Substitutions in an antibody Fv modelled against ribonuclease VapC

The target is ribonuclease VapC from Pseudomonadota.

Target sequence: MTATPCVVDTSAWVEWLAGTTLGAQVAEHFPDKSRWIVPTLVQFELSKWLLREVGEDKADQVIAFSQKCVVVPLDTRIALLAVEMHREYKLATADAIVYATARHHGATLLTCDAHFQGLPHVTFLAKTGPKD

Starting Fv, numbered sequentially along each chain: VH: EVQLLESGGGLVQPGGSLRLSCAASGFTLSDYVMAWVRQAPGKGLEWVSLLLISGTVKYYADSVKGRFTISRDNSKNTLFLQMNRLRVEDTAVYFCVRQGRYNSGAFDLWGRGTLVTVSS VL: DIQMTQSPSTLSASVGDRVTMTCRASQTIYFSLAWYQQKPGKAPKLLIYQASSLESGIPSRFSGSGSGTEFTLTISSLQPDDVATYYCQQGFLRKTFGLGTKVEIK

All structures and effects on binding described here are computational predictions, not measurements.

The first mutant changes heavy Ile53 to Arg in CDR-H2, where the isoleucine rests on target Glu53 and Val54 and shares a backbone hydrogen bond with Glu53. It scores above the starting design and becomes the template, the best design so far. Arginine keeps these contacts and adds a hydrogen bond to the backbone of target Leu51. Its long, polar side chain probably helps by reaching a carbonyl near the end of the helix.

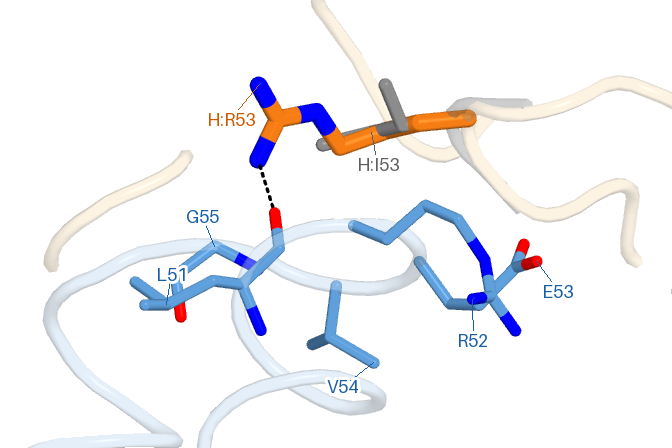
Heavy Ile53 to Arg beside target Leu51, Glu53 and Val54, with the old side chain gray, the new one orange and target residues blue. Only one of the repeated predictions is pictured each time, with dashes for its possible hydrogen bonds; some don't hold up in repeat predictions, and the text doesn't count them.

Heavy Tyr59, which lies against target Ala18, is next replaced by Pro. The result scores far below the template and yields no reliable model of the complex. Proline removes both the ring and a backbone NH, so it may disturb the strand as well as the contact.

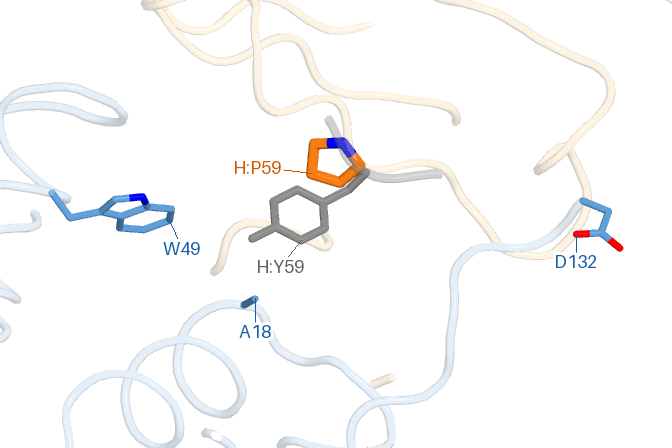
Heavy Tyr59 to Pro, with target Ala18, Trp49 and Asp132.

Heavy Ser54 to Tyr is paired with light Arg94 to Ile. The serine hydrogen-bonds to target Glu53 through both side chain and backbone, while the arginine, in CDR-L3, bonds to the backbone of target Ala18 and touches Gly19 and Thr20. This mutant scores below the template. Light Ile94 preserves the arginine's contacts, but heavy Tyr54 gives up both bonds and leans on target Arg52. Losing the small donor beside the glutamate is the likelier cause, although neither substitution is tested alone.

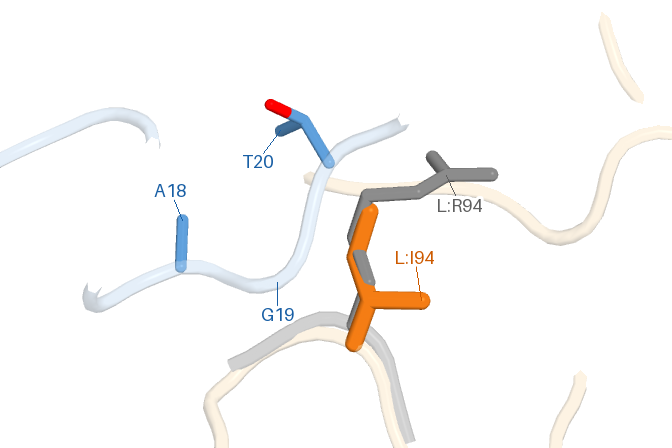
Light Arg94 to Ile, with target Ala18, Gly19 and Thr20.

Another mutant combines heavy Thr56 to Ile with light Leu93 to Arg. The threonine only grazes target Glu53, whereas the leucine sits against Ala18, Trp49 and Val54 and makes a backbone bond to Ala18. The pair scores far below the template, with no dependable binding pose. Placing a charge in this nonpolar patch is plausibly costly, though the heavy substitution may contribute.

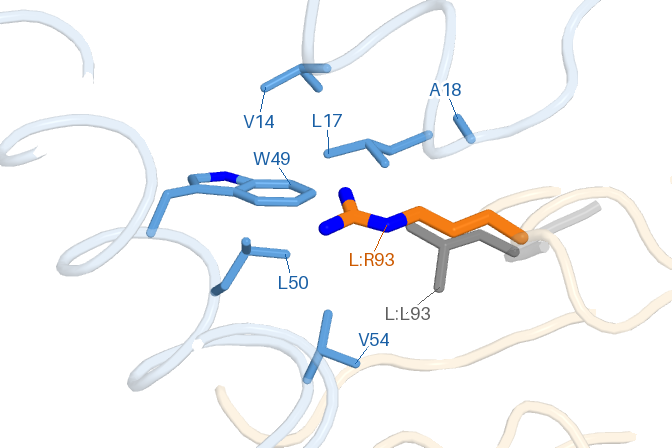
Light Leu93 to Arg, overlaid on the template's pose, with target residues including Ala18, Trp49 and Val54.

Heavy Leu52 to Ile alters a CDR-H2 residue that contacts target Trp49 and Glu53. Conservative as it is, the substitution scores far below the template, and the complex cannot be modelled with confidence. Shape seems to matter here, since isoleucine has the same volume but branches nearer the backbone.

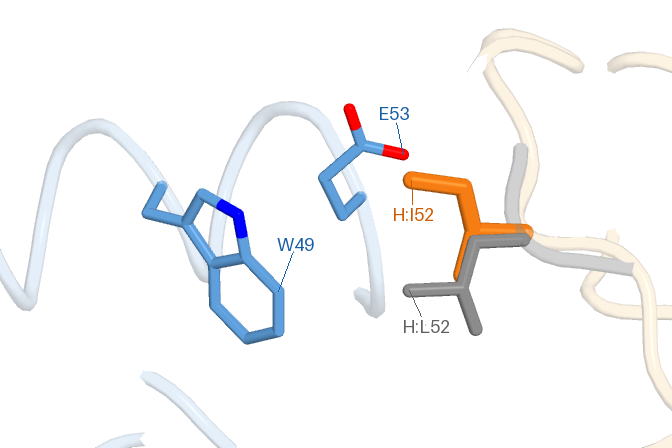
Heavy Leu52 to Ile, overlaid on the template's pose, with target Trp49 and Glu53.

Heavy Val57 to Ile comes together with light Leu93 to Phe. The valine touches target Glu53, and the leucine occupies the patch formed by Ala18, Trp49 and Val54. Scoring far above the template, this mutant takes its place. Heavy Ile57 now also reaches target Trp49. Light Phe93 adds target Leu17 to the leucine's partners and shifts its backbone bond there, while light Phe31 gains contacts with target Trp16, Leu17 and Gln61. The larger side chains probably fill the nonpolar surface more completely.

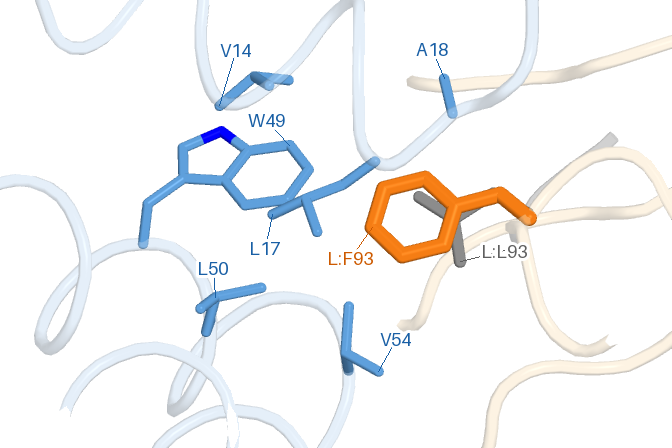
Light Leu93 to Phe, with target residues including Leu17, Ala18, Trp49 and Val54.

Light Lys95, a CDR-L3 residue with no persistent target contact, is changed to Tyr. The mutant scores far below the template and has no trustworthy pose. The contacts do not explain this, though an effect on loop shape is possible.

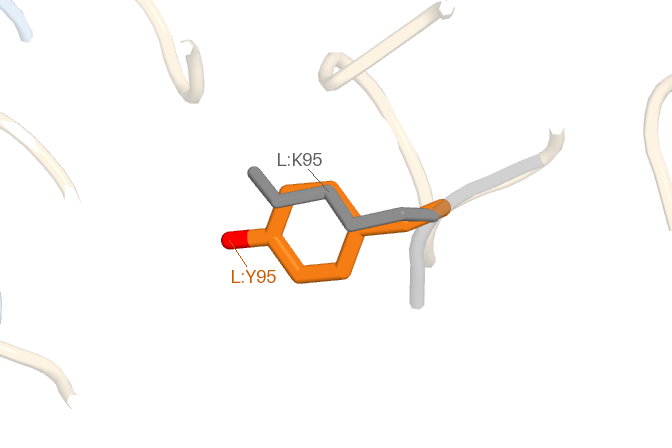
Light Lys95 to Tyr, overlaid on the template's pose, with no target residue near enough to draw.

Light Phe31 to Asp replaces a CDR-L1 ring that touches target Trp16, Leu17, Gln61, Val62 and Phe65, at a position that also makes a backbone hydrogen bond to Gln61. It scores below the template. Aspartate makes no lasting contact, and heavy Ser104 loses its bond to target Asp57. A short, charged side chain appears poorly suited to this largely hydrophobic surface.

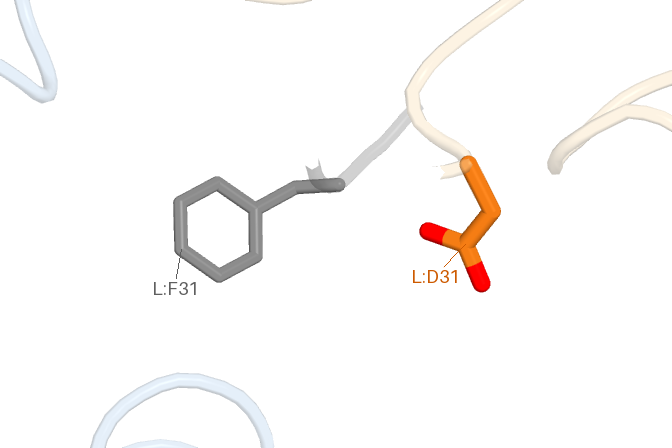
Light Phe31 to Asp, with the template overlaid on the new pose and no target residue near enough to draw.

Heavy Ser104 to Gly and light Tyr30 to Phe are then made together. The serine, in CDR-H3, hydrogen-bonds to target Gln61 and, through its backbone, to Asp57; the tyrosine lies on target Trp16 and Phe65. The combination scores far below the template. Light Phe30 keeps the tyrosine's partners, but glycine scarcely meets Asp57, and light Phe31 parts from target Trp16, Leu17 and Gln61. Either the lost CDR-H3 bonds or the missing tyrosine hydroxyl could be responsible.

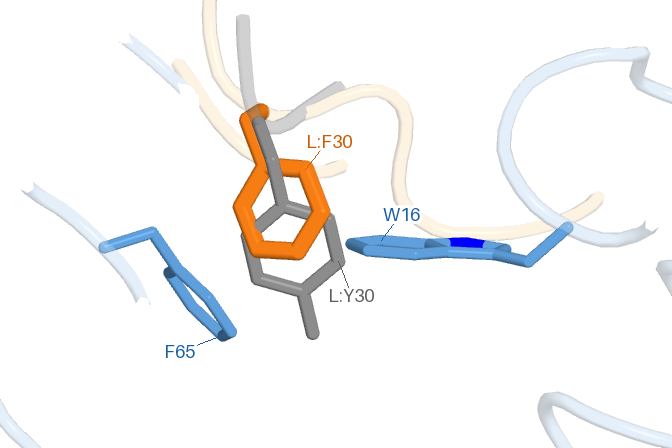
Light Tyr30 to Phe, with target Trp16 and Phe65.

Heavy Tyr59 to Phe, at the contact with target Ala18, accompanies light Phe31 to Trp, on the surface around target Trp16 and Phe65. This mutant scores far below the template. Heavy Phe59 still touches Ala18, but light Trp31 retains only Gln61 of the phenylalanine's partners. The indole may be too bulky to sit in the same place, although a role for the heavy Tyr59 hydroxyl is not excluded.

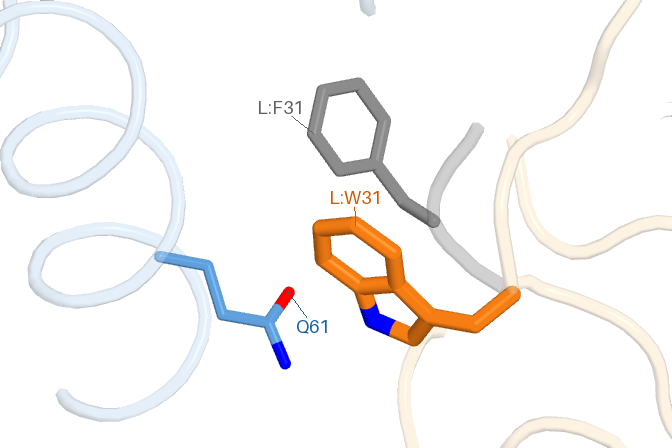
Light Phe31 to Trp, with the template overlaid on the new pose and target Gln61 shown.

Light Tyr30 to Phe returns alongside light Phe93 to Leu. The tyrosine contacts target Trp16 and Phe65, and the phenylalanine contacts Leu17, Ala18, Trp49 and Val54. Together the substitutions score far below the template. Light Phe30 keeps its partners, but Leu93 loses both the packing and the backbone bond with target Leu17. Light Phe31 also sheds the same contacts as in the other Phe30 mutant, so the smaller residue at light 93 may be only part of the cause.

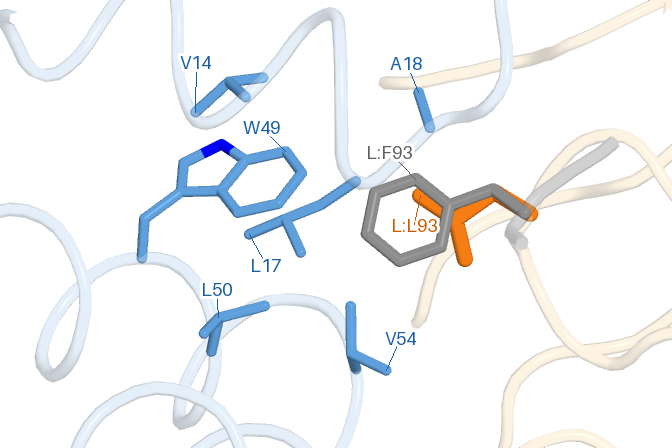
Light Phe93 to Leu, with target residues including Leu17, Ala18, Trp49 and Val54.

Heavy Leu52 to Tyr and light Phe93 to Pro alter two residues that both touch target Trp49, the first also meeting Glu53 and the second Leu17, Ala18 and Val54. The mutant scores far below the template, and its placement on the target is uncertain. Tyrosine may overfill the leucine's space, while proline lacks the ring and constrains the backbone that bonds to Leu17.

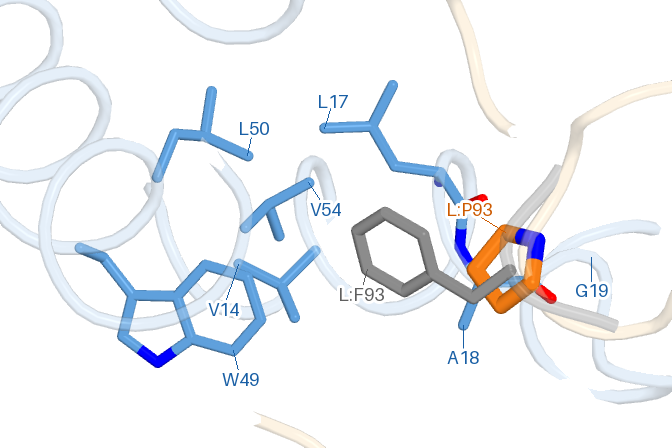
Light Phe93 to Pro, overlaid on the template's pose, with target residues including Leu17, Ala18, Trp49 and Val54.

Heavy Ser104 to Tyr is combined with light Phe92 to Leu. The serine bonds to target Asp57 and Gln61, and the phenylalanine touches target Trp16, Leu17 and Gly19. This pair scores above the template and is carried forward. Heavy Tyr104 packs against Asp57 and Gln61 and makes backbone bonds to Asp57 and Lys58. Light Leu92 gives up Trp16, but new hydrogen bonds link heavy Tyr102 to target Asp57 and light Arg94 to target Gly19. A closer fit of CDR-H3 may explain the gain, though the two substitutions are not separated.

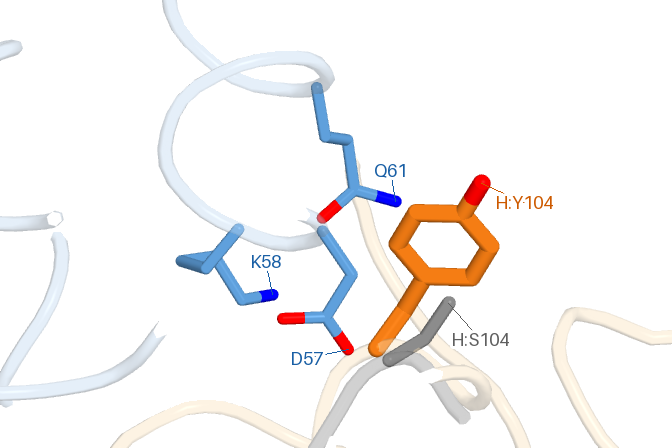
Heavy Ser104 to Tyr, with target Asp57, Lys58 and Gln61.

Heavy Arg53 to Lys is tried with heavy Tyr104 to Asp. The arginine engages target Leu51, Glu53 and Val54, and the tyrosine engages Asp57, Lys58 and Gln61. The mutant scores below the template. Lysine reproduces the arginine's contacts. Aspartate forms a salt bridge with target Lys58 and a hydrogen bond to Gln61, but sits close to the like charge of Asp57. That repulsion and the loss of ring packing may outweigh the new bonds.

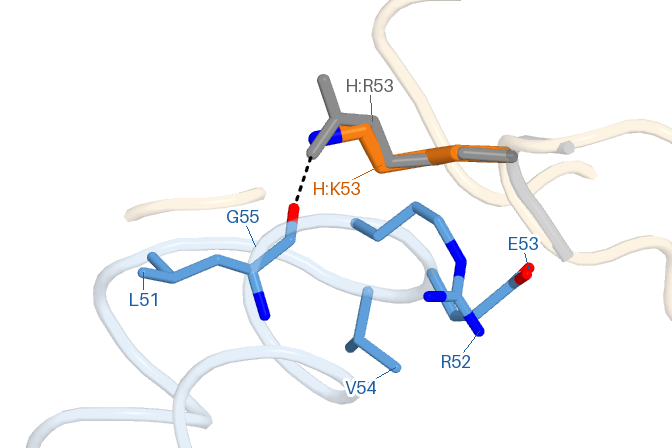
Heavy Arg53 to Lys, with target Leu51, Arg52, Glu53, Val54 and Gly55.

Light Phe93 to Tyr adds a hydroxyl to the ring lying among target Leu17, Ala18, Trp49 and Val54. It scores far below the template, and no convincing pose emerges. The patch probably offers neither room nor a partner for a polar group.

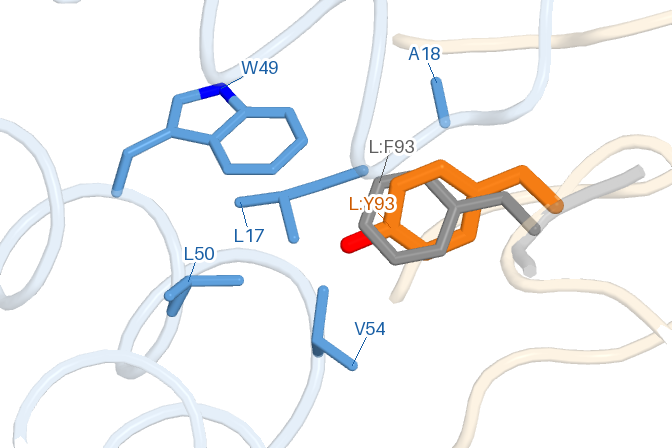
Light Phe93 to Tyr, overlaid on the template's pose, with target Leu17, Ala18, Trp49, Leu50 and Val54.

The best design carries heavy Arg53, Ile57 and Tyr104 with light Leu92 and Phe93. It scores far above the starting Fv, and its interface is predicted with confidence.

Final sequence: VH: EVQLLESGGGLVQPGGSLRLSCAASGFTLSDYVMAWVRQAPGKGLEWVSLLLRSGTIKYYADSVKGRFTISRDNSKNTLFLQMNRLRVEDTAVYFCVRQGRYNYGAFDLWGRGTLVTVSS VL: DIQMTQSPSTLSASVGDRVTMTCRASQTIYFSLAWYQQKPGKAPKLLIYQASSLESGIPSRFSGSGSGTEFTLTISSLQPDDVATYYCQQGLFRKTFGLGTKVEIK

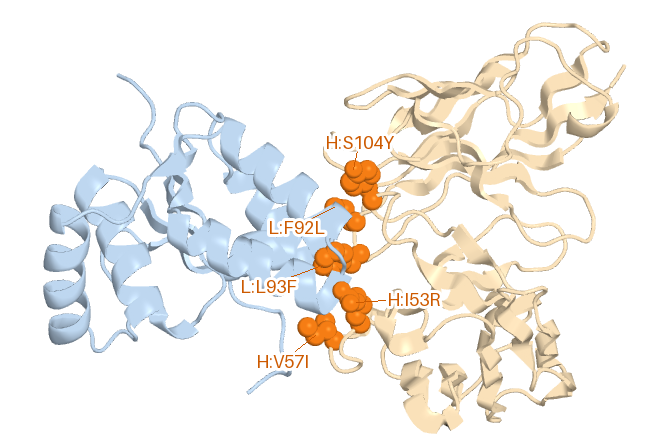
The final complex, with the target pale blue, the binder pale orange and side chains that differ from the start as orange spheres.

The predictions favor closely fitted nonpolar side chains on two target surfaces. Phenylalanine at light 93 covers target Leu17, Ala18, Trp49 and Val54, with heavy Leu52 and Ile57 also meeting Trp49. Light Phe31 and Tyr30 cover target Trp16 and Phe65. Around these surfaces, the models favor a long basic residue at heavy 53 to reach the backbone of target Leu51, a small donor at heavy 54 for target Glu53, and tyrosine at heavy 104 against target Asp57 and Gln61. They disfavor polar groups at light 93, charge or extra bulk at light 31, reshaping heavy Leu52, proline at heavy 59 and an acid beside target Asp57. Light Tyr30 and Lys95 also appear best retained, although their contacts do not show why.